# Swapping side chains on a minibinder for a CENP-V/GFA domain

The target was a CENP-V/GFA domain-containing protein from Pseudoalteromonas.

Target sequence: MEITGSCYCGEIKYQAKSQNNNALVCHCSDCQRMSSGPFRAVIIAEPNSVVFTQGEPKEFVKTAQSGNKRAQGFCGTCGTTLYATNEAKADRVYGLRIGAVDQRDQFTPTAQIWSKSTLNWLNELHQVPSFETTPQK

Starting minibinder: NPGMTTDERAKAFLAEARRIEREKGPGAYNELGNPENARLVLELMDRPDSELTPEEREAPAIWIGALLQ

Structure prediction before any mutation:
Amino acid sequence: MEITGSCYCGEIKYQAKSQNNNALVCHCSDCQRMSSGPFRAVIIAEPNSVVFTQGEPKEFVKTAQSGNKRAQGFCGTCGTTLYATNEAKADRVYGLRIGAVDQRDQFTPTAQIWSKSTLNWLNELHQVPSFETTPQK
Amino acid sequence: NPGMTTDERAKAFLAEARRIEREKGPGAYNELGNPENARLVLELMDRPDSELTPEEREAPAIWIGALLQ
Repeated sequence: MEITGSCYCGEIKYQAKSQNNNALVCHCSDCQRMSSGPFRAVIIAEPNSVVFTQGEPKEFVKTAQSGNKRAQGFCGTCGTTLYATNEAKADRVYGLRIGAVDQRDQFTPTAQIWSKSTLNWLNELHQVPSFETTPQK
Repeated sequence: NPGMTTDERAKAFLAEARRIEREKGPGAYNELGNPENARLVLELMDRPDSELTPEEREAPAIWIGALLQ
């Protein structure tokens, strides 16, 4: 499946391929902080399929407690986070942030890790008052 | 690897993961984040768990942990 993505301001654009419609979720506290959200949701691109067609992302190298290093790509202008990948530039495997993928509505989470760190309210959102758009008078 | 089944590839993956853990400590799986292993995991994730061997179920879980953290 062909996919495309961009940052919010449009300065960075990419194309890639996805072998399936699966998304992966991580609930760990690092993923919560790095995404500024309740969890991180990622689509794994087919190896060697990611091409940045416009712009160049900035990268922050995260070092885990294990010593593992993962490059975190983002737009230097608007701050949109785009991917996590290998530190080394050769033979990268990209985890694409689902929010930047244009076809994100065609993907469904099929695995999640660190579920013990899931925020307590996350599974109860369906019970919170909901408005189809912004609240109206 | 040419000629290997996904079960053989999963077993080789797990043997390598255990070697890395012994030599570099738990969670030090950077070397597993390569294209060959990604292709294996993507193939296995498309199959129902009932069609997978124990090793074919375990290898994706370890790889996903290495990728997302």

Every structure and binding outcome here was computed, and none was measured in an experiment.

## 1. Pro35→Lys and Met45→Gln

Both swaps fell in the binder's second helix, where Pro35 rested against the target's Pro47, Asp91 and Val93, and Met45 against its Asn22 and Leu24. Under this pair, the predicted interface became far weaker, so the starting design remained the baseline.

No reliable bound arrangement emerged. Both swaps put polar groups against partly greasy surfaces, a plausible cost, though either could have been responsible.

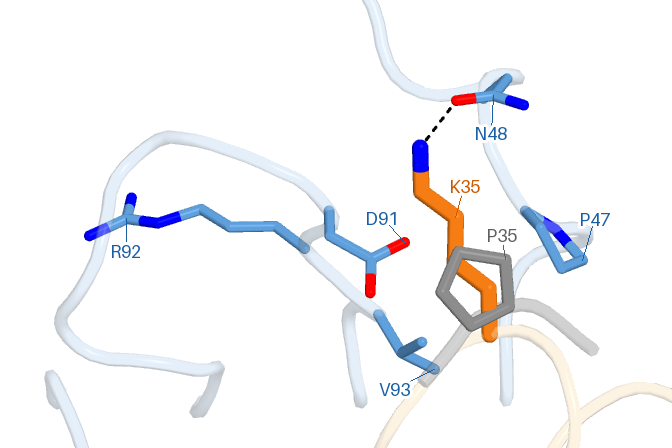
Pro35→Lys beside target Pro47, Asp91 and Val93, with the old side chain gray, the new one orange and target residues blue. Throughout, dashed lines are the polar contacts of just the one model drawn; a bond that most other predictions lack is treated as absent in the text.

## 2. Asn30→His and Asp46→Gln

Asn30, in a binder loop, hydrogen-bonded to target Asn68 and the backbone of Lys69. Asp46, in helix 2, bonded to target Gln19 and Asn20. In silico, this candidate's affinity declined relative to the baseline, and it was dropped.

His30 still leaned on Asn68 but made no hydrogen bonds, while Gln46 bonded to the Gln19 backbone and merely touched Asn20. Binder Leu68 also lost its backbone bond to target Arg40. The shorter originals probably suited these polar partners better.

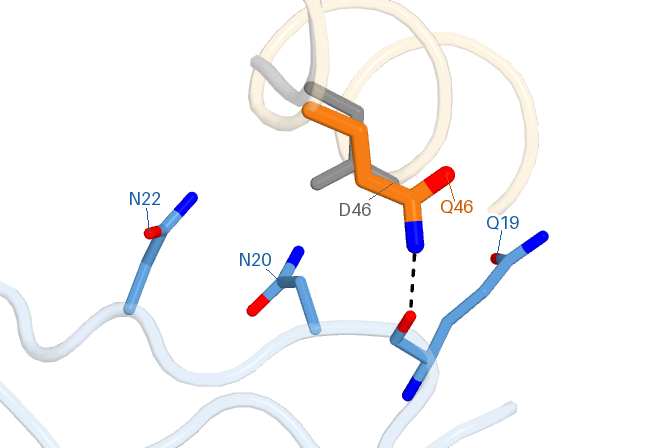
Asp46→Gln with target Gln19, Asn20 and Asn22.

## 3. Asn30→His and Pro35→Val

The same loop swap, beside target Asn68 and Lys69, was paired with valine at the proline facing target Pro47, Asp91 and Val93. For this combination, predicted binding was lower, and neither swap was kept.

His30 traded its predecessor's hydrogen bonds for one to target Ser66, and Val35 missed Val93. Histidine was now a repeat suspect, but had not been tested alone.

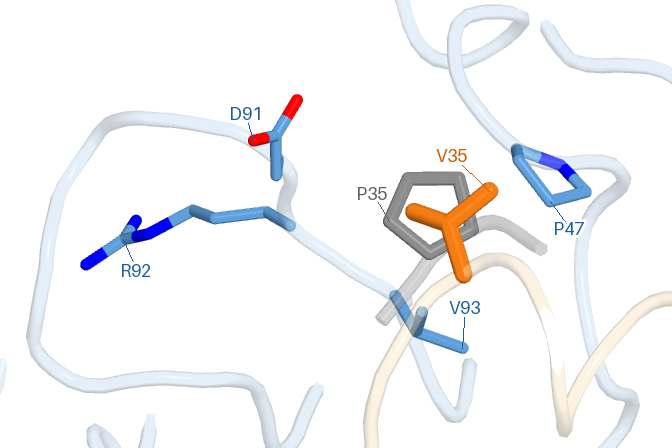
Pro35→Val with target Pro47, Asp91, Arg92 and Val93.

## 4. Glu43→Ser and Ala66→Glu

Binder Glu43, in helix 2, only grazed target Gln19, and Ala66, in helix 3, hardly reached target Arg70. Going by the prediction, this candidate would presumably bind on par with the baseline, which stayed in place.

Ser43 remained marginal, while Glu66 gained a hydrogen bond to target Asn68. Such bonds at the edge of an interface may add little because water competes for the same groups.

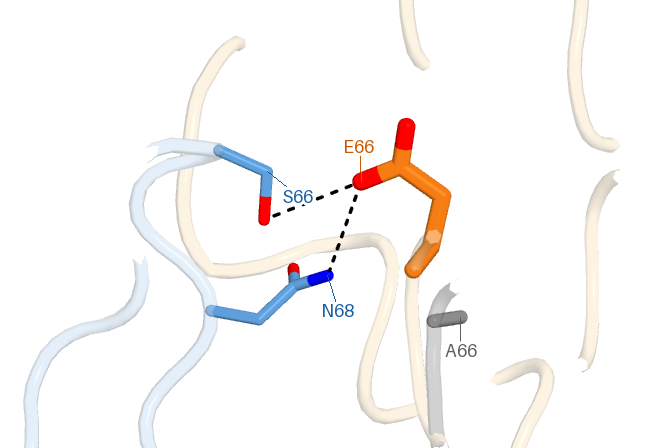
Ala66→Glu with target Ser66 and Asn68.

## 5. Leu42→Glu

Leu42, in the binder's second helix, lay against target Ile44. With glutamate there, the modelled association seemed to deteriorate sharply, and leucine stayed.

The binder could no longer be placed with confidence. This swap came alone, so the loss belonged to position 42. Most likely, a carboxylate could not repay the cost of shedding water beside a hydrocarbon side chain.

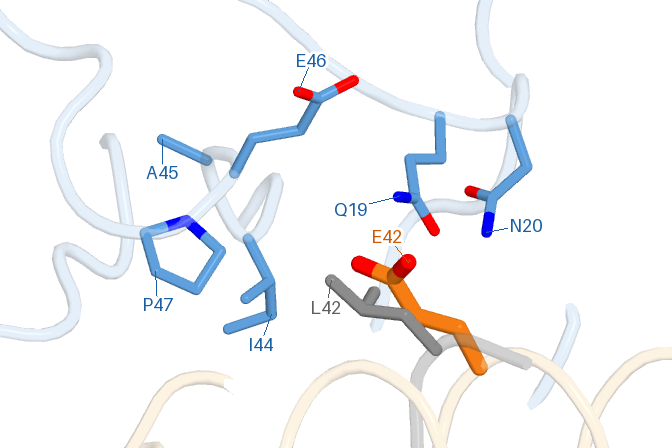
Leu42→Glu with target Gln19, Ile44, Glu46 and Pro47.

## 6. Ala28→Ser and Leu67→Pro

Binder loop residue Ala28 skimmed target Ser66 and Asn68. Leu67, in helix 3, touched target Ile44 and Arg70, and its backbone bonded to the latter. The way I saw it, the pair was a large loss for predicted binding, and it went no further.

There was no trustworthy complex to inspect. Proline was the likelier culprit because it tends to disrupt helices, although serine's effect was not separated out.

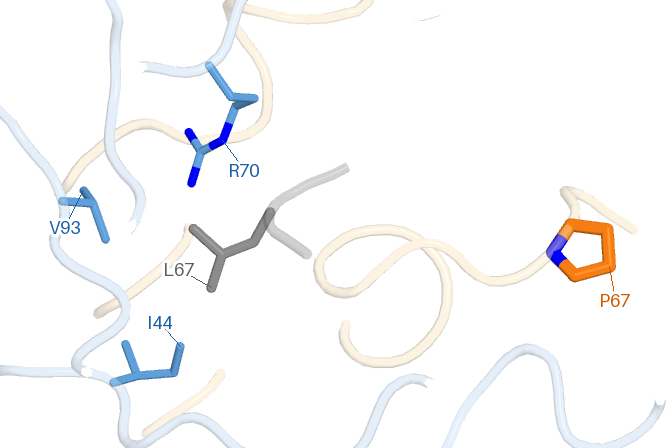
Leu67→Pro, laid onto the earlier design's pose, with target Ile44, Arg70 and Val93.

## 7. Asp46→Ala and Leu68→Met

Binder Asp46 hydrogen-bonded to target Gln19 and Asn20, while Leu68, in helix 3, nestled among target Leu24, Cys26, Val42 and Ile113. Under these swaps, the predicted interface became neither stronger nor weaker, leaving the baseline unchanged.

Ala46 made no lasting contact, but Met68 retained much of the greasy patch, and binder Gln69 picked up target Ala64 and Ser66. Either the aspartate's bonds were dispensable or the other changes offset their loss.

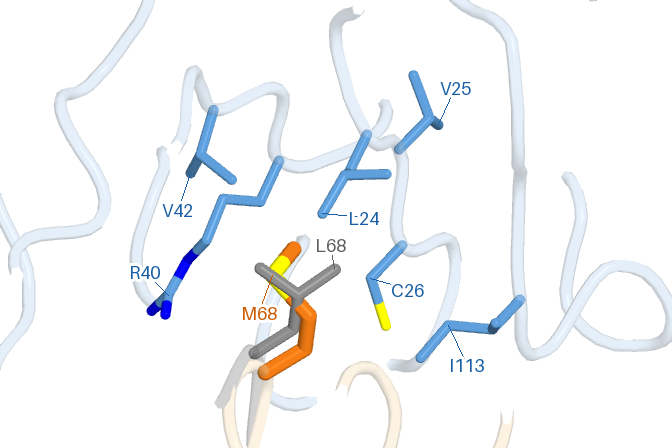
Leu68→Met with target Leu24, Cys26, Arg40, Val42 and Ile113.

## 8. Ala28→Asn and Leu68→Arg

This candidate changed the loop alanine near target Ser66 and Asn68, plus the leucine seated among target Leu24, Cys26, Val42 and Ile113. In silico, its affinity fell far below the baseline's, and it was discarded.

No convincing binding mode appeared. Since methionine had been tolerated at position 68, the likely trouble was arginine's charge and bulk on a nonpolar patch, though Asn28 could have contributed.

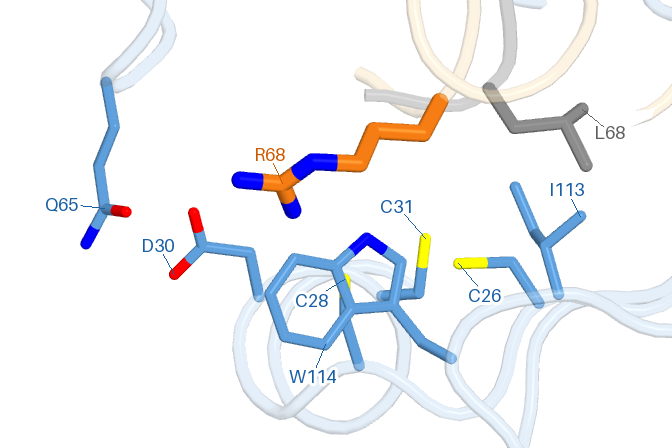
Leu68→Arg with target Cys26, Cys28, Asp30, Ile113 and Trp114.

## 9. Ala28→His and Trp63→Tyr

Binder Ala28 scarcely met target Ser66 and Asn68, whereas Trp63, in helix 3, covered target Ile44 and Val93. For this pair, computed binding was lower, so the baseline stood.

His28 bonded to the Ser66 backbone, but Tyr63 reached only Ile44, and binder Asp46 lost its bond to target Asn20. Perhaps the smaller ring could not span the hydrophobic surface as tryptophan had.

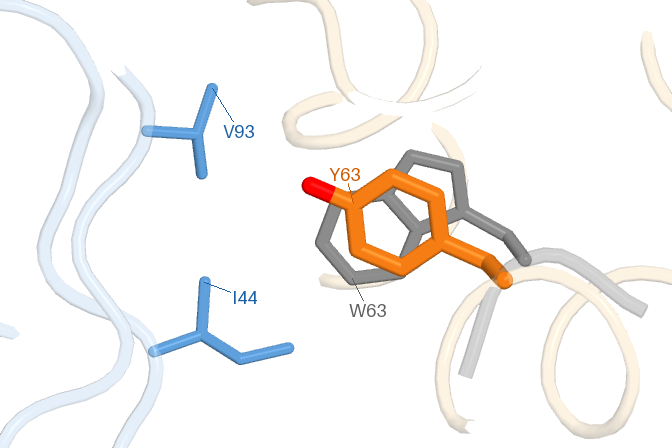
Trp63→Tyr with target Ile44 and Val93.

## 10. Ala28→Arg and Leu67→Phe

Arginine replaced the alanine bordering target Ser66 and Asn68, and phenylalanine replaced the leucine against target Ile44 and Arg70. As modelled, this candidate would presumably bind more strongly, and it became the new baseline.

Arg28 lay against Ser66 and bonded to its backbone. Phe67 held Arg70 but not Ile44, and binder Gln69 reached target Cys28, while hydrogen bonds to target Arg40, Lys62 and Lys69 were lost from their former binder partners. The larger side chains may have fitted the surface better, but these mixed changes singled out neither swap.

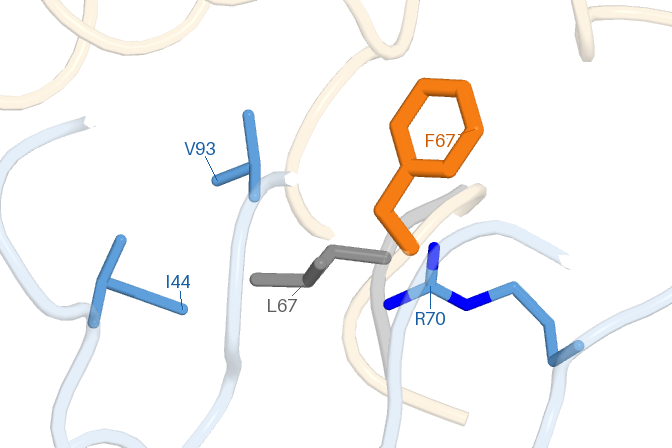
Leu67→Phe with target Ile44, Arg70 and Val93.

## 11. Glu43→Leu and Gln69→Glu

Binder Glu43 brushed target Gln19. The binder's terminal Gln69 now touched target Cys28 and Cys31, with backbone bonds to Arg40 and Gln72. With both swapped, the predicted association seemed to hold, and the baseline was retained.

Leu43 stayed peripheral. Glu69 formed a salt bridge with target Lys62 but also sat near target Asp30, so attraction and repulsion may have roughly cancelled.

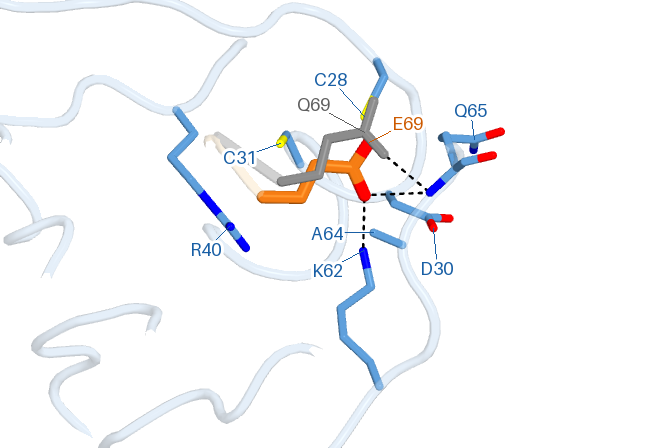
Gln69→Glu with target Cys28, Asp30, Cys31, Arg40 and Lys62.

## 12. Phe13→Leu and Glu36→Ala

Neither Phe13, in the binder's first helix, nor Glu36, in its second, had a consistent partner on the target. As I read the prediction, the pair was a non-event for binding, and it was not adopted.

The replacements also stayed off the target. Elsewhere, binder Phe67 gained packing against target Ile44, Val93 and Tyr94 while binder Pro35, Ala66 and Leu68 gave up contacts, apparently an even trade.

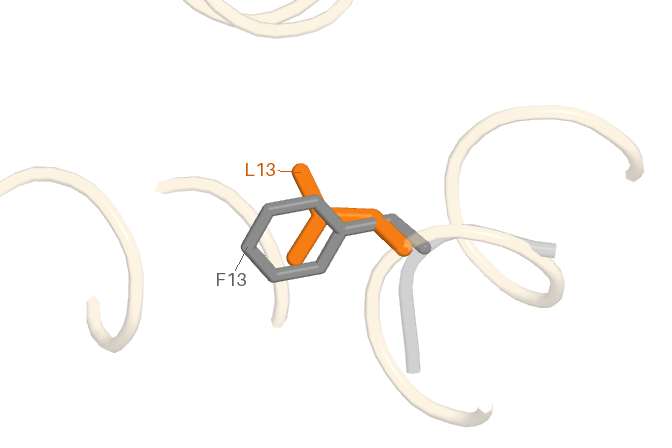
Phe13→Leu, with no target residue near enough to draw.

## 13. Pro60→Lys

Pro60 sat in the binder's third helix without any persistent target contact. Under the swap to lysine, the predicted interface became stronger, and Lys60 joined the baseline.

Lysine did not engage the target either. Binder Gln69 gained target Gln65, while packing slipped at binder Pro35 and Asp46, so the contacts did not explain the gain. An indirect effect on the helix or on overall charge was possible.

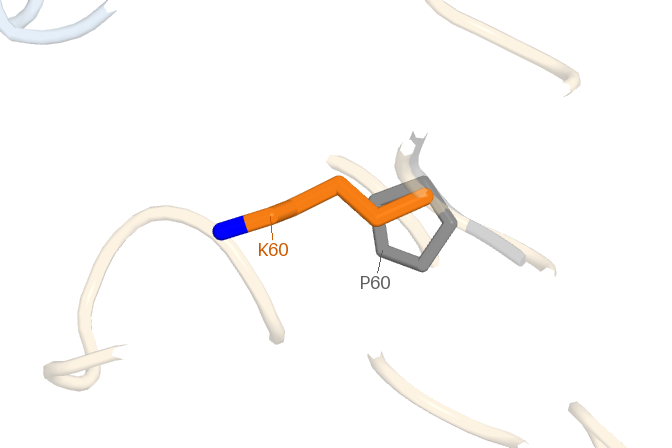
Pro60→Lys, with no target residue within drawing range.

## 14. Asn34→Gln and Phe67→Asn

Binder loop residue Asn34 lightly brushed target Val93, and Phe67 pressed against target Arg70. In silico, this candidate's affinity declined relative to the baseline, and it was set aside.

Gln34 was just as peripheral as Asn34. Asn67 preserved the backbone bond to Arg70 but lost the packing, suggesting that position 67 needed a sizeable nonpolar side chain.

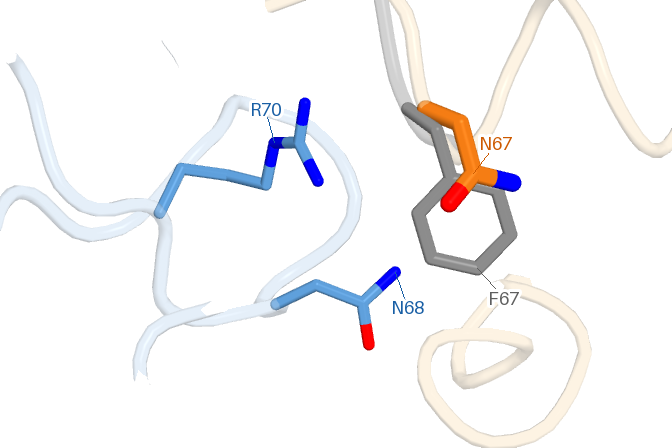
Phe67→Asn with target Asn68 and Arg70.

## 15. Leu42→Asp and Gln69→Glu

Binder Leu42 still met target Ile44, while Gln69 lay among target Cys26, Cys28, Cys31, Ala64 and Gln65. For these acidic swaps, predicted binding was much lower, and both were rejected.

Asp42 left Ile44 and made a backbone bond to target Asn20. Glu69 again sat near target Lys62 and Asp30. Because Glu69 had been tolerated earlier and Glu42 had not, the charge at position 42 was the probable cause.

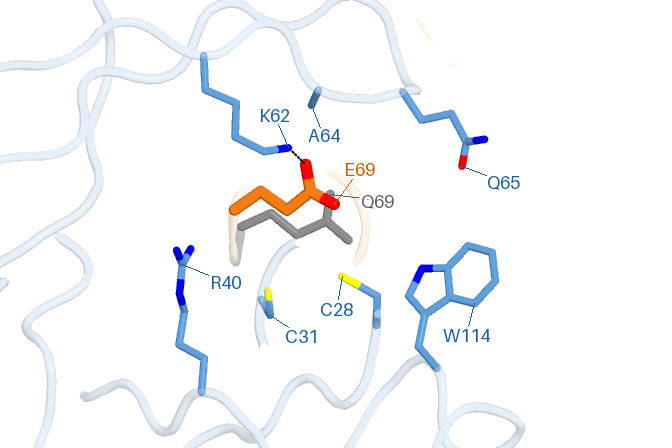
Gln69→Glu with target Cys28, Cys31, Lys62, Ala64 and Gln65.

## 16. Arg28→Asn and Gln69→Leu

In this baseline, binder Arg28 only skirted target Ser66, Gly67 and Asn68, while Gln69 touched the target's cysteine cluster, Ala64 and Gln65. To my eye, the swaps were a non-event for computed binding, and neither was carried forward.

Asn28 bonded to the Ser66 backbone and touched Gly67, and its loop neighbors gained hydrogen bonds. Leu69's packing shrank to target Cys26. Gains in the loop may have balanced losses at the tail.

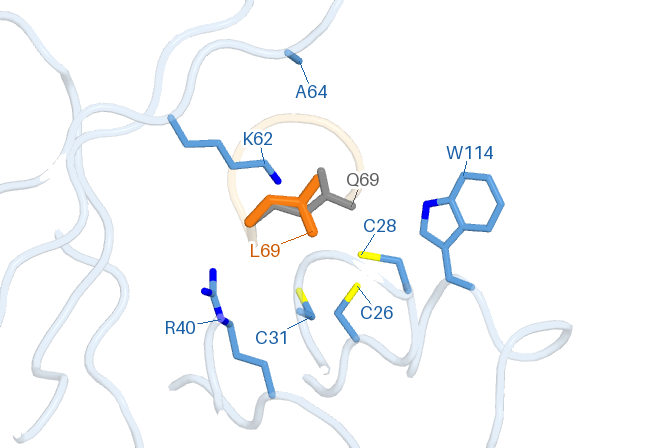
Gln69→Leu with target Cys26, Cys28, Cys31 and Ala64.

## 17. Glu36→Ala

This swap revisited Glu36 on its own, a helix 2 residue with no regular target partner. With alanine there, the modelled association seemed to hold, and the baseline did not change.

Ala36 found no partner either. Binder Ala66 lost a backbone bond to target Ser66, and binder Gln69 slipped off target Cys26, apparently at little cost.

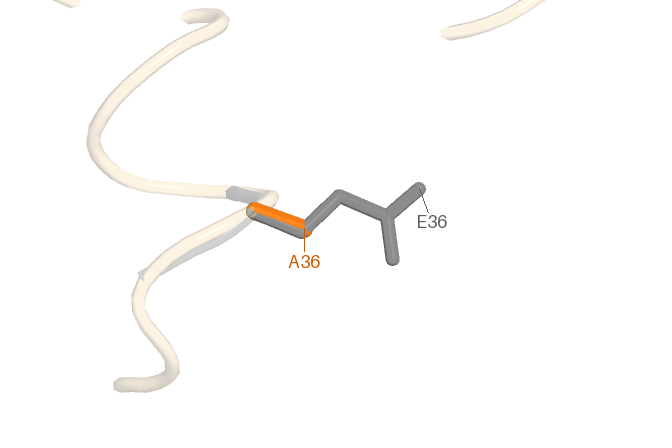
Glu36→Ala, with no target residue close enough to show.

## 18. Gly33→Val and Glu36→Ala

Gly33, in the binder's loop, bonded through its backbone to target Asn86, while Glu36 had no stable contact. The way I saw it, this pair was a gain for predicted binding, and both swaps entered the baseline.

Val33 kept the Asn86 bond and added packing against target Val93, while Ala36 remained uninvolved. Binder Leu42 and Met45 gained contacts with target Gln19 and Ile44, respectively, though some backbone bonds elsewhere disappeared. Since Glu36→Ala alone had made little difference, valine probably drove the gain by covering more hydrophobic surface.

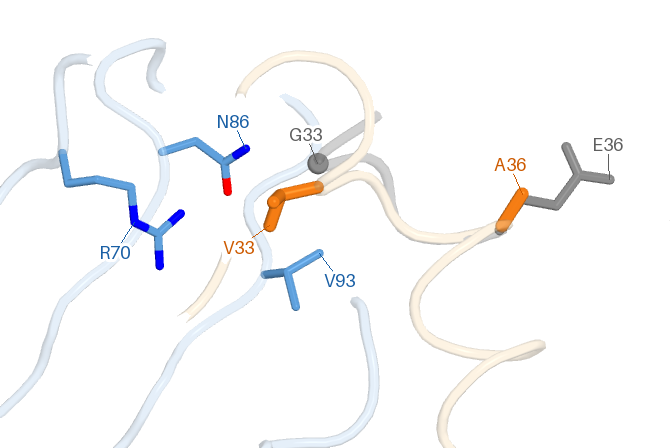
Gly33→Val and Glu36→Ala with target Arg70, Asn86 and Val93.

## What the predictions favored

Candidate 18 was the best overall, with a confidently modelled interface and far better predicted binding than the start. It carried Ala28→Arg, Gly33→Val, Glu36→Ala, Pro60→Lys and Leu67→Phe.

Final sequence: NPGMTTDERAKAFLAEARRIEREKGPGRYNELVNPANARLVLELMDRPDSELTPEEREAKAIWIGAFLQ

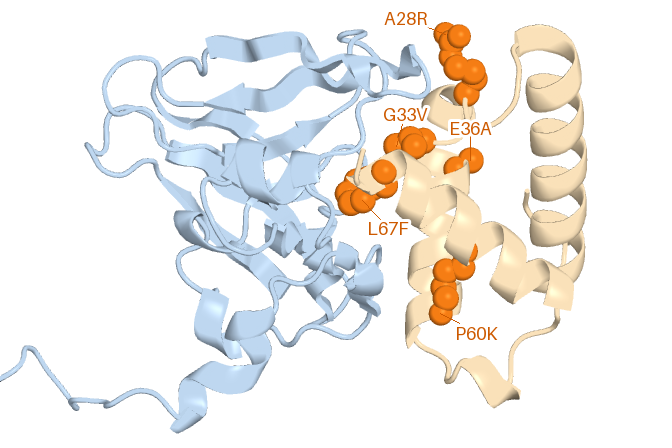
The whole final complex, with the target pale blue, the binder pale orange and side chains that differ from the start as orange spheres.

Above all, the predictions favored nonpolar cover for the target's Leu24, Val42, Ile44, Val93 and Ile113. On the binder, that meant leucine at 42, a broad aromatic ring at 63, leucine or methionine at 68, and valine at 33. Phenylalanine suited position 67, where it finally reached target Leu24, Val42, Ile44 and Val93 through Gly95. Binder Pro35 and Met45 also looked worth preserving, although most of these preferences came from paired swaps.

Around that core, the models favored binder Asn30 against target Asn68 and Lys69, and allowed more variety at binder positions 28, 43, 66 and 69. Lysine was preferred to proline at 60 despite making no steady contact.

The clearest thing to avoid was an acid at binder position 42. Lysine at 35 with glutamine at 45, proline or asparagine at 67, and arginine at 68 also accompanied predicted losses. Added hydrogen bonds and salt bridges at the rim brought no dependable gain, so the predictions favored securing the hydrophobic fit first.